The binder covers a patch of strands, loops and helix on a group-specific protein from the Bacillus cereus group. Nonpolar side chains fill the middle of this surface, with polar and acidic ones around the rim. The binder is a nanobody, numbered here sequentially along its chain.

Target: MEIEALIVQPKEDVLICNLPCTLEVFEGVLGGNVSLMDLPYGYVLICKENKGKQINKVILKRNIEDTFIVVKKDGETGSVMGVKEEKDLLVDIFSKEHIVEEDFDVLVNVLC

Starting nanobody: EVQLVESGGGLVQAGGSLRLSCVASGITGRSRFLAWYRQPPGNERDWVATIFNTNPAYADSVKGRFTVSRDNAKNTLYLQMNSLEPEDTATYYCWDVQRNIWGQGTLVTVSS

Folding the sequences together gives this model.
């Protein structure tokens, strides 16, 4: 099963991709084992478990290193799911170098 | 304008090998995220392998037998298929994950 997600590489434009929703694909994109970080409004950052080589973004006061993936989590099941029509707003958010909680507030009008 | 063209399919005996090629042209020649899918006769299209930059990922059913690779100079994606089984019989498709563009497919038939 495929999901639509953001892939954010250091110093590269944010990509929107349809990718197989499997651990193997996430590990392949990241080049290593994965770790999860919760984001506002039910989004999840899938990032490298181990220390990376370079800082990509500062997100919620944390240094996020190397490539990461942005997905959504189902509030009822906890399962990973794809982003939807709000994806262009997410691209705008994750194009910033420093991302604070308030940056996600643009999503309120689309999600309601 | 032709985007993705698969080749290399054919009839092969069980235990044999084939190498599939997918030539990417135009805008797909710059994509970082490519995939192989297959559609067995009378069934849905299934994921086989992805490659993001140089990092591959594989479905469990093909791990250890199939190898995905790419040659950026030739804009060509490869799928090396070894130890083929009758269950590998399918039409194989190249997919540009970033641009959501599919090739026409190449038929692989594995006889017992």
């Amino acid at each position: 099963m495929e999901i639509e997600a953001l892939i954010v590489q250091p110093k590269e434009d944010v990509l929107i991709c349809n990718l197989p929703c499997t651990l193997e694909v996430f590990e392949g994109v990241l080049g290593g084992n994965v770790s999860l970080m919760d984001l506002p409004y039910g989004y999840v950052l899938i990032c490298k478990e181990n220390k990376g080589k370079q800082i990509n973004k500062v997100i919620l006061k944390r240094n996020i290193e190397d490539t990461f993936i942005v997905v959504k989590k189902d509030g009822e099941t906890g399962s990973v799911m794809g982003v939807k029509e709000e994806k262009d707003l997410l691209v705008d958010i994750f194009s910033k170098e420093h991302i604070v909680e308030e940056d996600f507030d643009v999503l309120v009008n689309v999600l309601c | 304008e032709v985007q993705l063209v698969e080749s290399g399919g054919g009839l092969v005996q069980a235990g044999g090998s084939l190498r599939l090629s997918c030539v990417a042209s135009g805008i797909t020649g710059r994509s970082r995220f490519l995939a192989w899918y297959r559609q067995p006769p009378g069934n849905e299209r299934d994921w086989v392998a992805t490659i993001f930059n140089t990092n591959p990922a594989y479905a469990d059913s093909v791990k250890g037998r199939f190898t995905v690779s790419r040659d950026n100079a030739k804009n060509t994606l490869y799928l090396q298929m070894n130890s083929l089984e009758p269950e590998d019989t399918a039409t194989y498709y190249c997919w540009d994950v970033q641009r959501n563009i599919w090739g026409q497919g190449t038929l692989v038939t594995v006889s017992s």

Every structure and every verdict on binding comes from computation, not measurement. Each step mutates the parent sequence, meaning the best design so far, and is compared with it. Mutations are always in the binder.

## Step 1: Q98Y

Q98, in CDR3, rests against the target's L15. Is Q98Y harmful or helpful?

Prediction: Very harmful, apparently. The variant cannot be placed reliably on the target, so its contacts are unknown. A rigid tyrosine ring may be too bulky here.

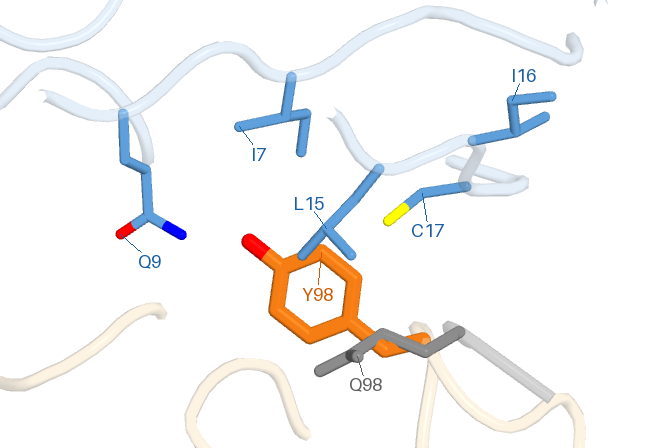
Q98Y near the target's L15 and C17, with the old side chain gray, the new one orange and target residues blue. Each close-up shows one of several predicted models, with close polar atoms joined by dashes; the text goes by what most predictions agree on, which may be fewer bonds.

## Step 2: N100D

N100, also in CDR3, makes no lasting contact with the target. Does N100D do anything to binding at all?

Prediction: Yes, it strengthens it. D100 makes no lasting contact either, so the contacts do not explain the gain. N100D joins the parent sequence.

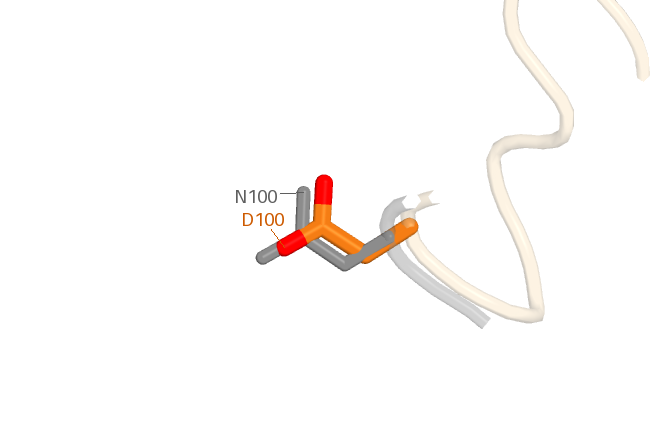
N100D, with no target residue near enough to draw.

## Step 3: F52I

F52, in CDR2, lies against the target's I7, Q9 and V29. Is the F52I variant worse at binding than the parent sequence?

Prediction: Yes, far worse. No dependable binding arrangement emerges. Isoleucine is still nonpolar, but probably cannot span these residues as a flat ring does.

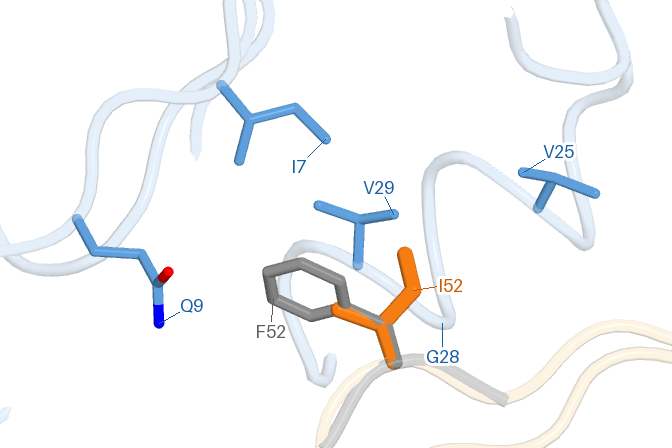
F52I laid onto the earlier design's pose, beside the target's I7, Q9 and V29.

## Step 4: N55Y

N55, in CDR2, touches the target's G28 and hydrogen-bonds to its backbone. Does N55Y help or harm?

Prediction: It seems to do great harm. The variant's position on the target is uncertain. Glycine leaves its backbone accessible to a short polar side chain, and tyrosine is probably too long to make the same bond.

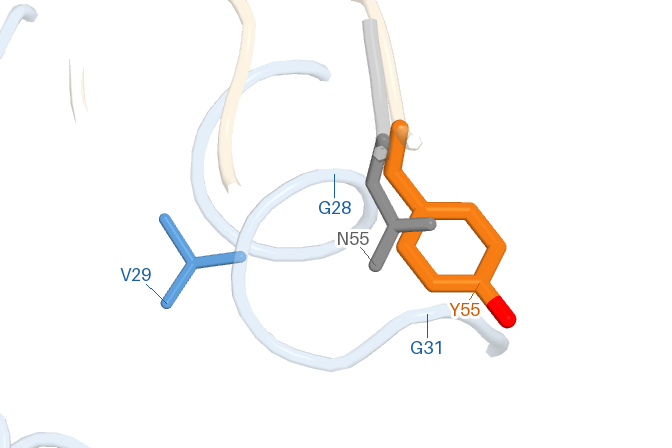
N55Y beside the target's G28, V29 and G31.

## Step 5: A57R

A57, in CDR2, sits against E24 and V25 on the target's helix. Does A57R affect binding at all?

Prediction: Yes, it weakens it greatly. The modelling finds no trustworthy complex. Arginine could in principle pair with E24, but there is probably too little room where alanine meets the helix.

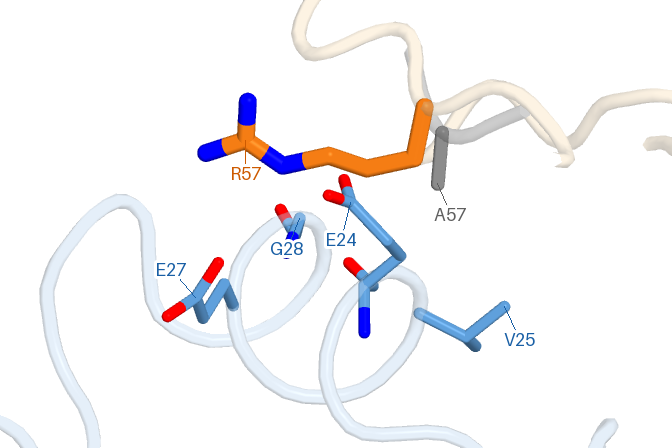
A57R beside the target's E24, V25, E27 and G28.

## Step 6: V97G and Q98L

In CDR3, V97 only grazes the target's C17, N18 and L19, while Q98 now touches L15 and C17. Does a variant with V97G and Q98L bind worse than the parent sequence?

Prediction: No, it binds better. G97 hydrogen-bonds through its backbone to N18, including a backbone-to-backbone bond, and L98 rests on C17. The binder's R32 gains contact with L15, and F33 trades I7 for P20 and V25. Its N55 no longer nestles against G28, and K63 loses a salt bridge to E24.

Glycine may let the loop approach the target's strand, while leucine suits the nonpolar surface nearby. This step cannot divide the credit, and both mutations are carried forward.

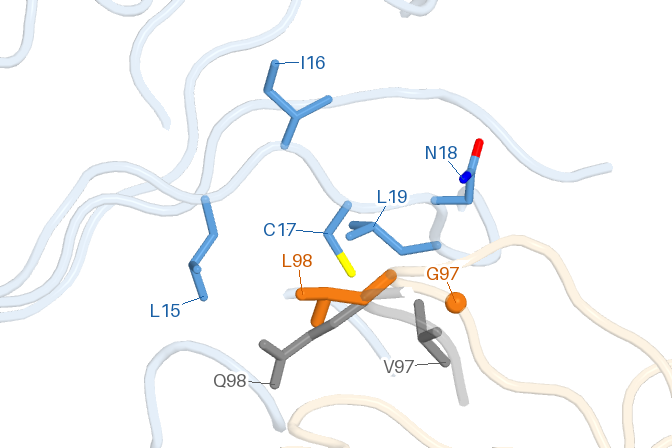
V97G and Q98L along the target's L15 to L19.

## Step 7: F33L

F33, in CDR1, contacts the target's C17, L19, P20, V25 and V29. Is F33L harmful or helpful?

Prediction: Strongly harmful, it appears. The variant has no reliable placement. Leucine is likely too small to cover this broad nonpolar patch.

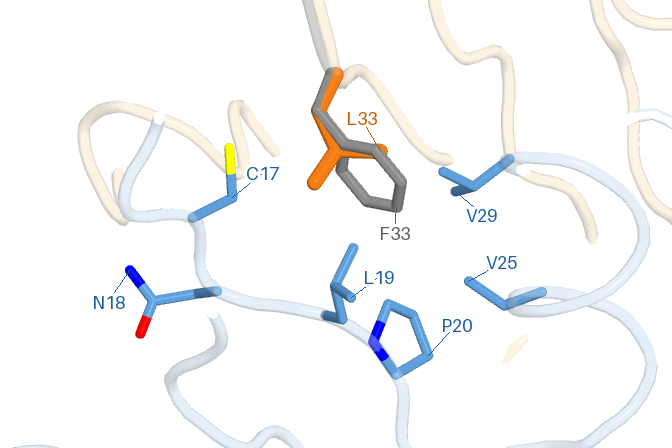
F33L among the target's C17, L19, P20, V25 and V29.

## Step 8: R32K

R32, in CDR1, hydrogen-bonds to the target's Q9, forms a salt bridge with E12 and touches L15. Does R32K make any difference to binding?

Prediction: Yes, it strengthens it. K32 keeps the hydrogen bond and salt bridge but leaves L15. The slimmer lysine may supply the positive charge with less crowding, though the contacts show no clear cause. R32K enters the parent sequence.

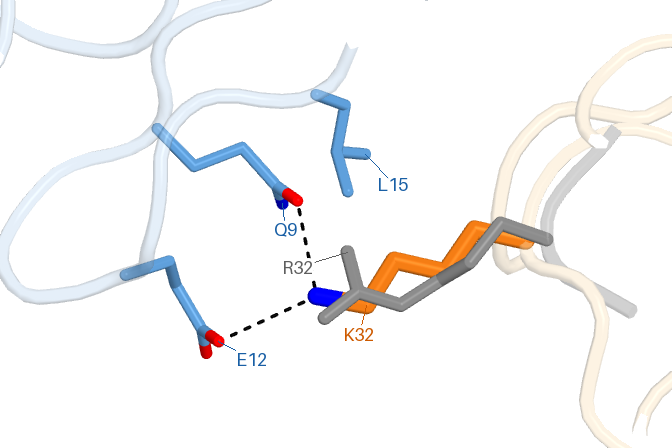
R32K with the target's Q9, E12 and L15.

## Step 9: F33L alongside K32

F33 still touches the target's C17, L19, P20, V25 and V29. With K32 now in place, is the F33L variant a poorer binder than the parent sequence?

Prediction: Yes, it is worse. L33 holds C17 and L19 but misses P20, V25 and V29. The binder's T50 also loses P20, and L98 loses a contact with L15. This supports the inference that it takes the larger ring to reach from strand to helix.

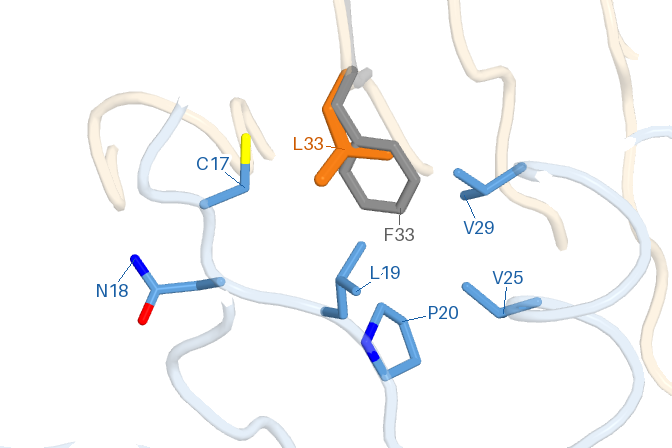
F33L with the target's C17, L19, P20, V25 and V29.

## Step 10: N53R and R99L

N53, in CDR2, just brushes the target's Q9, and R99, in CDR3, has no persistent contact. Are N53R and R99L together harmful or helpful?

Prediction: Harmful, apparently. R53 gains a hydrogen bond to Q9 and a salt bridge with E12, while L99 remains out of steady contact. R53 may compete with the binder's K32 for the same partners, or R99 may matter indirectly. Neither mutation is tested alone.

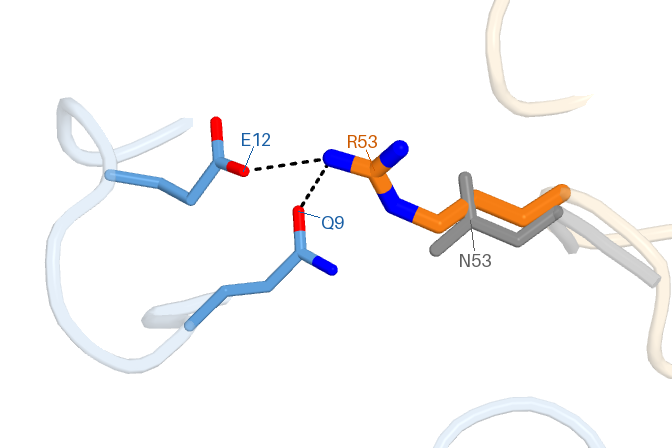
The N53R and R99L variant near the target's Q9 and E12.

## Step 11: A57Q

The methyl group of A57 meets the target's E24 and V25. Does A57Q do anything to binding?

Prediction: Yes, it weakens it sharply. Q57 touches E24 and G28 but no longer V25, and the binder's framework residue W47 loses contact with E24. As with arginine, a longer side chain probably keeps the binder from sitting snugly on the helix.

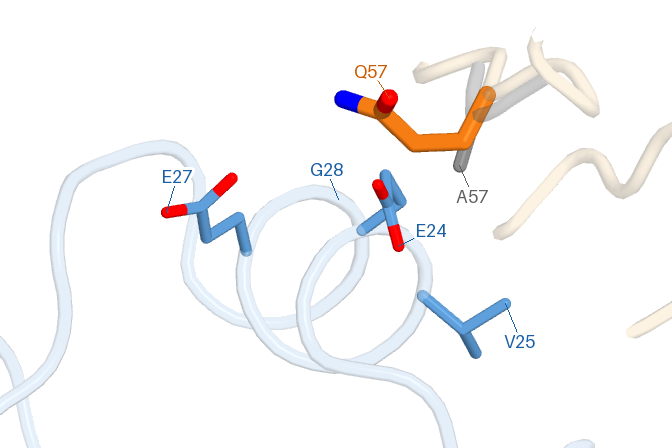
A57Q next to the target's E24, V25 and G28.

## Step 12: F52H

The ring of F52 covers the target's I7, Q9 and V29. Is the F52H variant worse at binding than the parent sequence?

Prediction: Yes, much worse. H52 keeps these neighbours and adds a hydrogen bond to the backbone of V29, but the binder's K32 loses its bond to Q9. Burying a polar ring against I7 and V29 may cost more than the new bond returns. Given the isoleucine result, the site seems to need both a ring and nonpolar character.

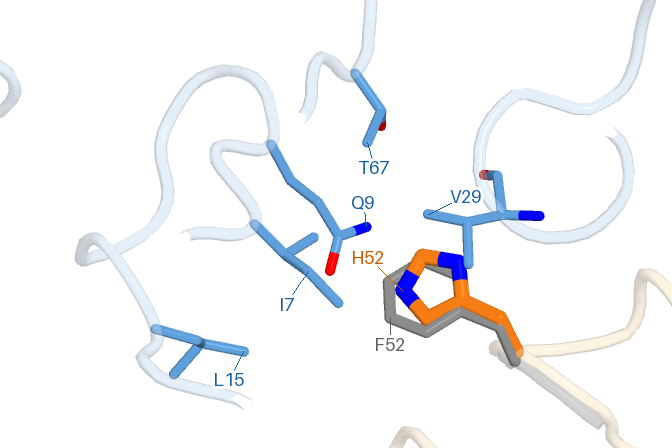
F52H with the target's I7, Q9 and V29.

## Step 13: K32E and G97V

K32 pairs with the target's Q9 and E12, and the backbone of G97 bonds to N18. Does combining K32E with G97V help or harm?

Prediction: It appears to harm. E32 loses the salt bridge and hardly reaches Q9, while V97 touches C17 without bonding to N18. The binder's F33 shifts from P20 and V25 back to I7, N55 settles against G28 again, and W47 loses E24. Repulsion from E12 and crowding at the strand are both plausible, and their effects cannot be separated.

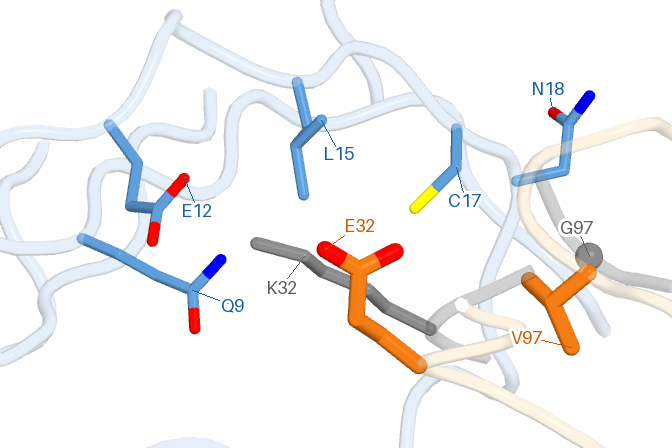
K32E and G97V with the target's Q9, E12, C17 and N18.

## Step 14: G97S

G97 has no side chain and holds the target's N18 through backbone hydrogen bonds. Does G97S change binding at all?

Prediction: Yes, it weakens it. S97 hydrogen-bonds to the backbone of N18, but glycine's bonding pattern is gone. The binder's F33 gains I7 and loses P20, N55 leans on G28, and W47 loses E24. A similar shift accompanies valine, suggesting that even a small side chain here alters how the whole binder sits.

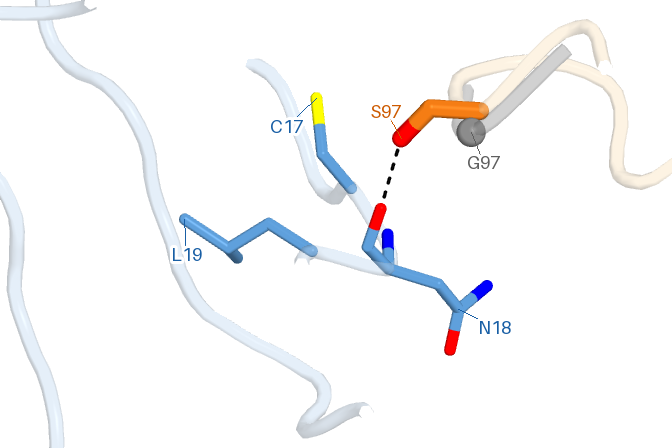
G97S beside the target's C17, N18 and L19.

## Step 15: T50R

T50, in CDR2, rests on the target's P20. Does the T50R variant bind less well than the parent sequence?

Prediction: Yes, far less well. No credible arrangement on the target is found. A long, charged side chain probably cannot fit into this largely nonpolar part of the interface.

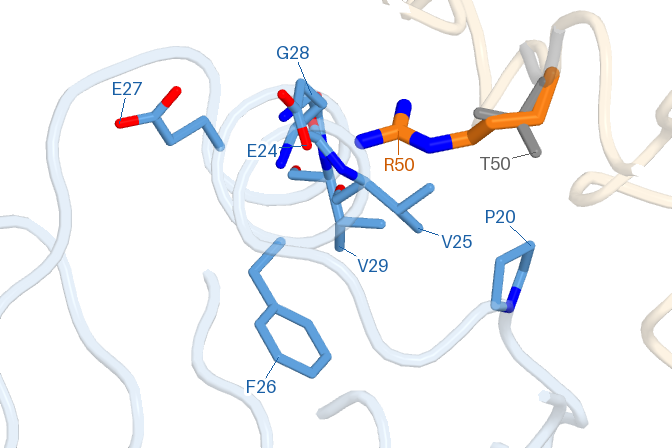
T50R laid onto the earlier design's pose, near the target's P20 and E24 to V29.

## Step 16: P56Q

P56, in CDR2, has only a glancing contact with the target's G28. Is P56Q harmful or helpful?

Prediction: Very harmful, apparently. Q56 likewise only skims G28. The binder's T50 loses P20 and A57 loses E24, while N55 gains a bond to the V29 backbone, W95 reaches L19 and D100 reaches N18. Proline restricts the backbone, so its likely role is to hold CDR2 in shape.

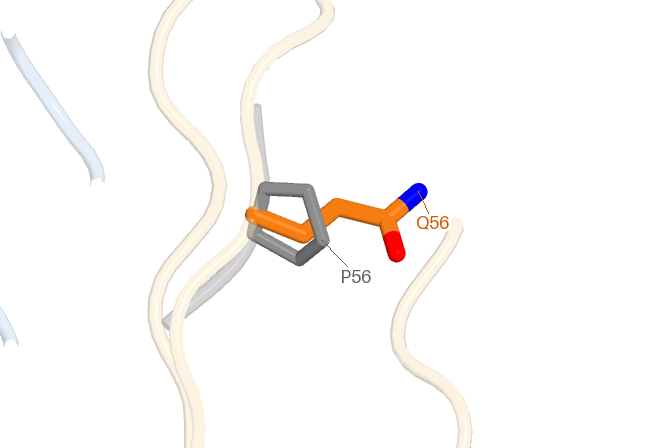
P56Q, with no target residue within drawing range.

## Step 17: F52V and W95L

F52 contacts the target's I7, Q9 and V29, and W95, in CDR3, lies against E2 and N18. Do F52V and W95L together do anything to binding?

Prediction: Yes, they weaken it greatly. The complex is too uncertain to read contacts from. Both mutations replace aromatic rings with smaller side chains. Earlier results suggest that losing F52 could be enough, so the effect of W95L remains unknown.

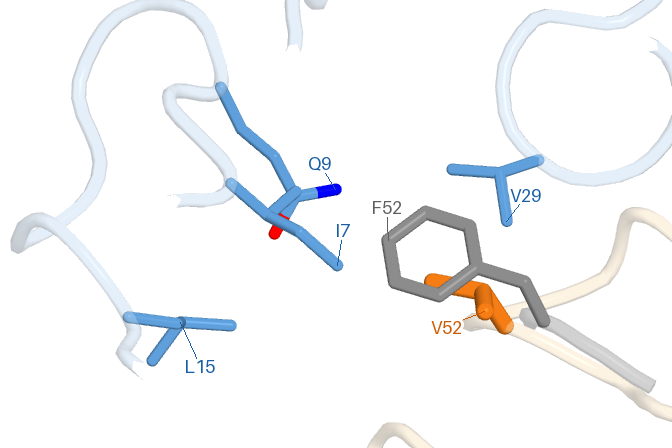
F52V near the target's I7, Q9, L15 and V29.

## Step 18: F33H and F52I

F33 covers the nonpolar patch from the target's C17 to V29, and F52 meets I7, Q9 and V29. Is a variant with F33H and F52I worse at binding than the parent sequence?

Prediction: Yes, far worse. It cannot be positioned with any certainty. F52I alone is already very damaging in an earlier parent sequence, so F33H cannot be judged separately, although a polar ring seems a poor match for this patch.

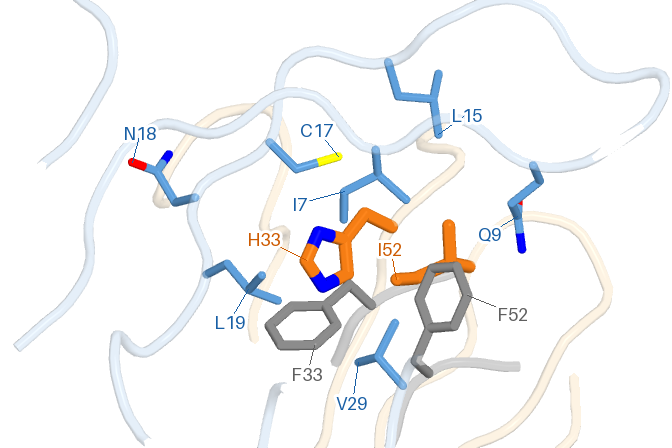
F33H and F52I with the target's I7, Q9, C17, L19 and V29.

## What the target wants

The best design is the one from step 8, carrying R32K, V97G, Q98L and N100D. It is predicted to bind far better than the starting nanobody, and its interface is modelled with confidence.

Final nanobody: EVQLVESGGGLVQAGGSLRLSCVASGITGRSKFLAWYRQPPGNERDWVATIFNTNPAYADSVKGRFTVSRDNAKNTLYLQMNSLEPEDTATYYCWDGLRDIWGQGTLVTVSS

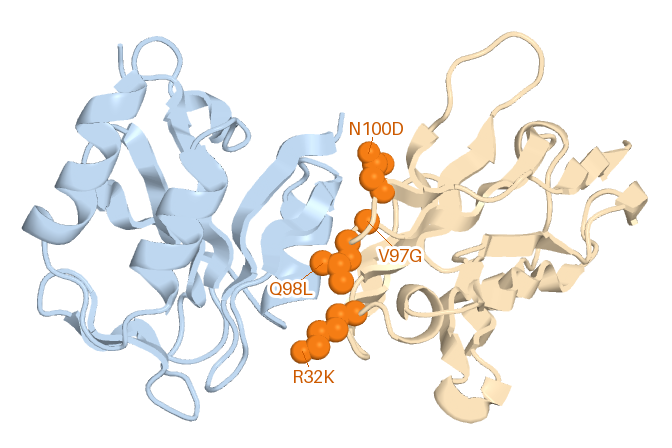
The final complex, with the target pale blue, the binder pale orange and side chains that differ from the start as orange spheres.

The predictions favor two phenylalanines at the centre: binder F33 over the target's C17, L19, P20, V25 and V29, and F52 against I7, Q9 and V29. Facing P20 and the helix, they favor a compact CDR2, with T50 on P20, N55 bonded to the G28 backbone, A57 against E24 and V25, and P56 probably keeping the loop's shape.

At the target's Q9 and E12, they favor a positive side chain at binder position 32, lysine over arginine. Along the strand they favor glycine at 97, whose backbone bonds to N18, accompanied by L98 on L15 and C17. D100 is preferred for reasons the contacts do not reveal. The binder's Y37 and W95 meet E2, and W47 covers P20, T22, E24 and V25, but none is varied alone.

The predictions argue against smaller or more polar replacements for the central rings, long side chains at 50, 55 or 57, losing the proline at 56, a side chain at 97 and tyrosine at 98. On this surface, they favor a close fit over an extra hydrogen bond or salt bridge.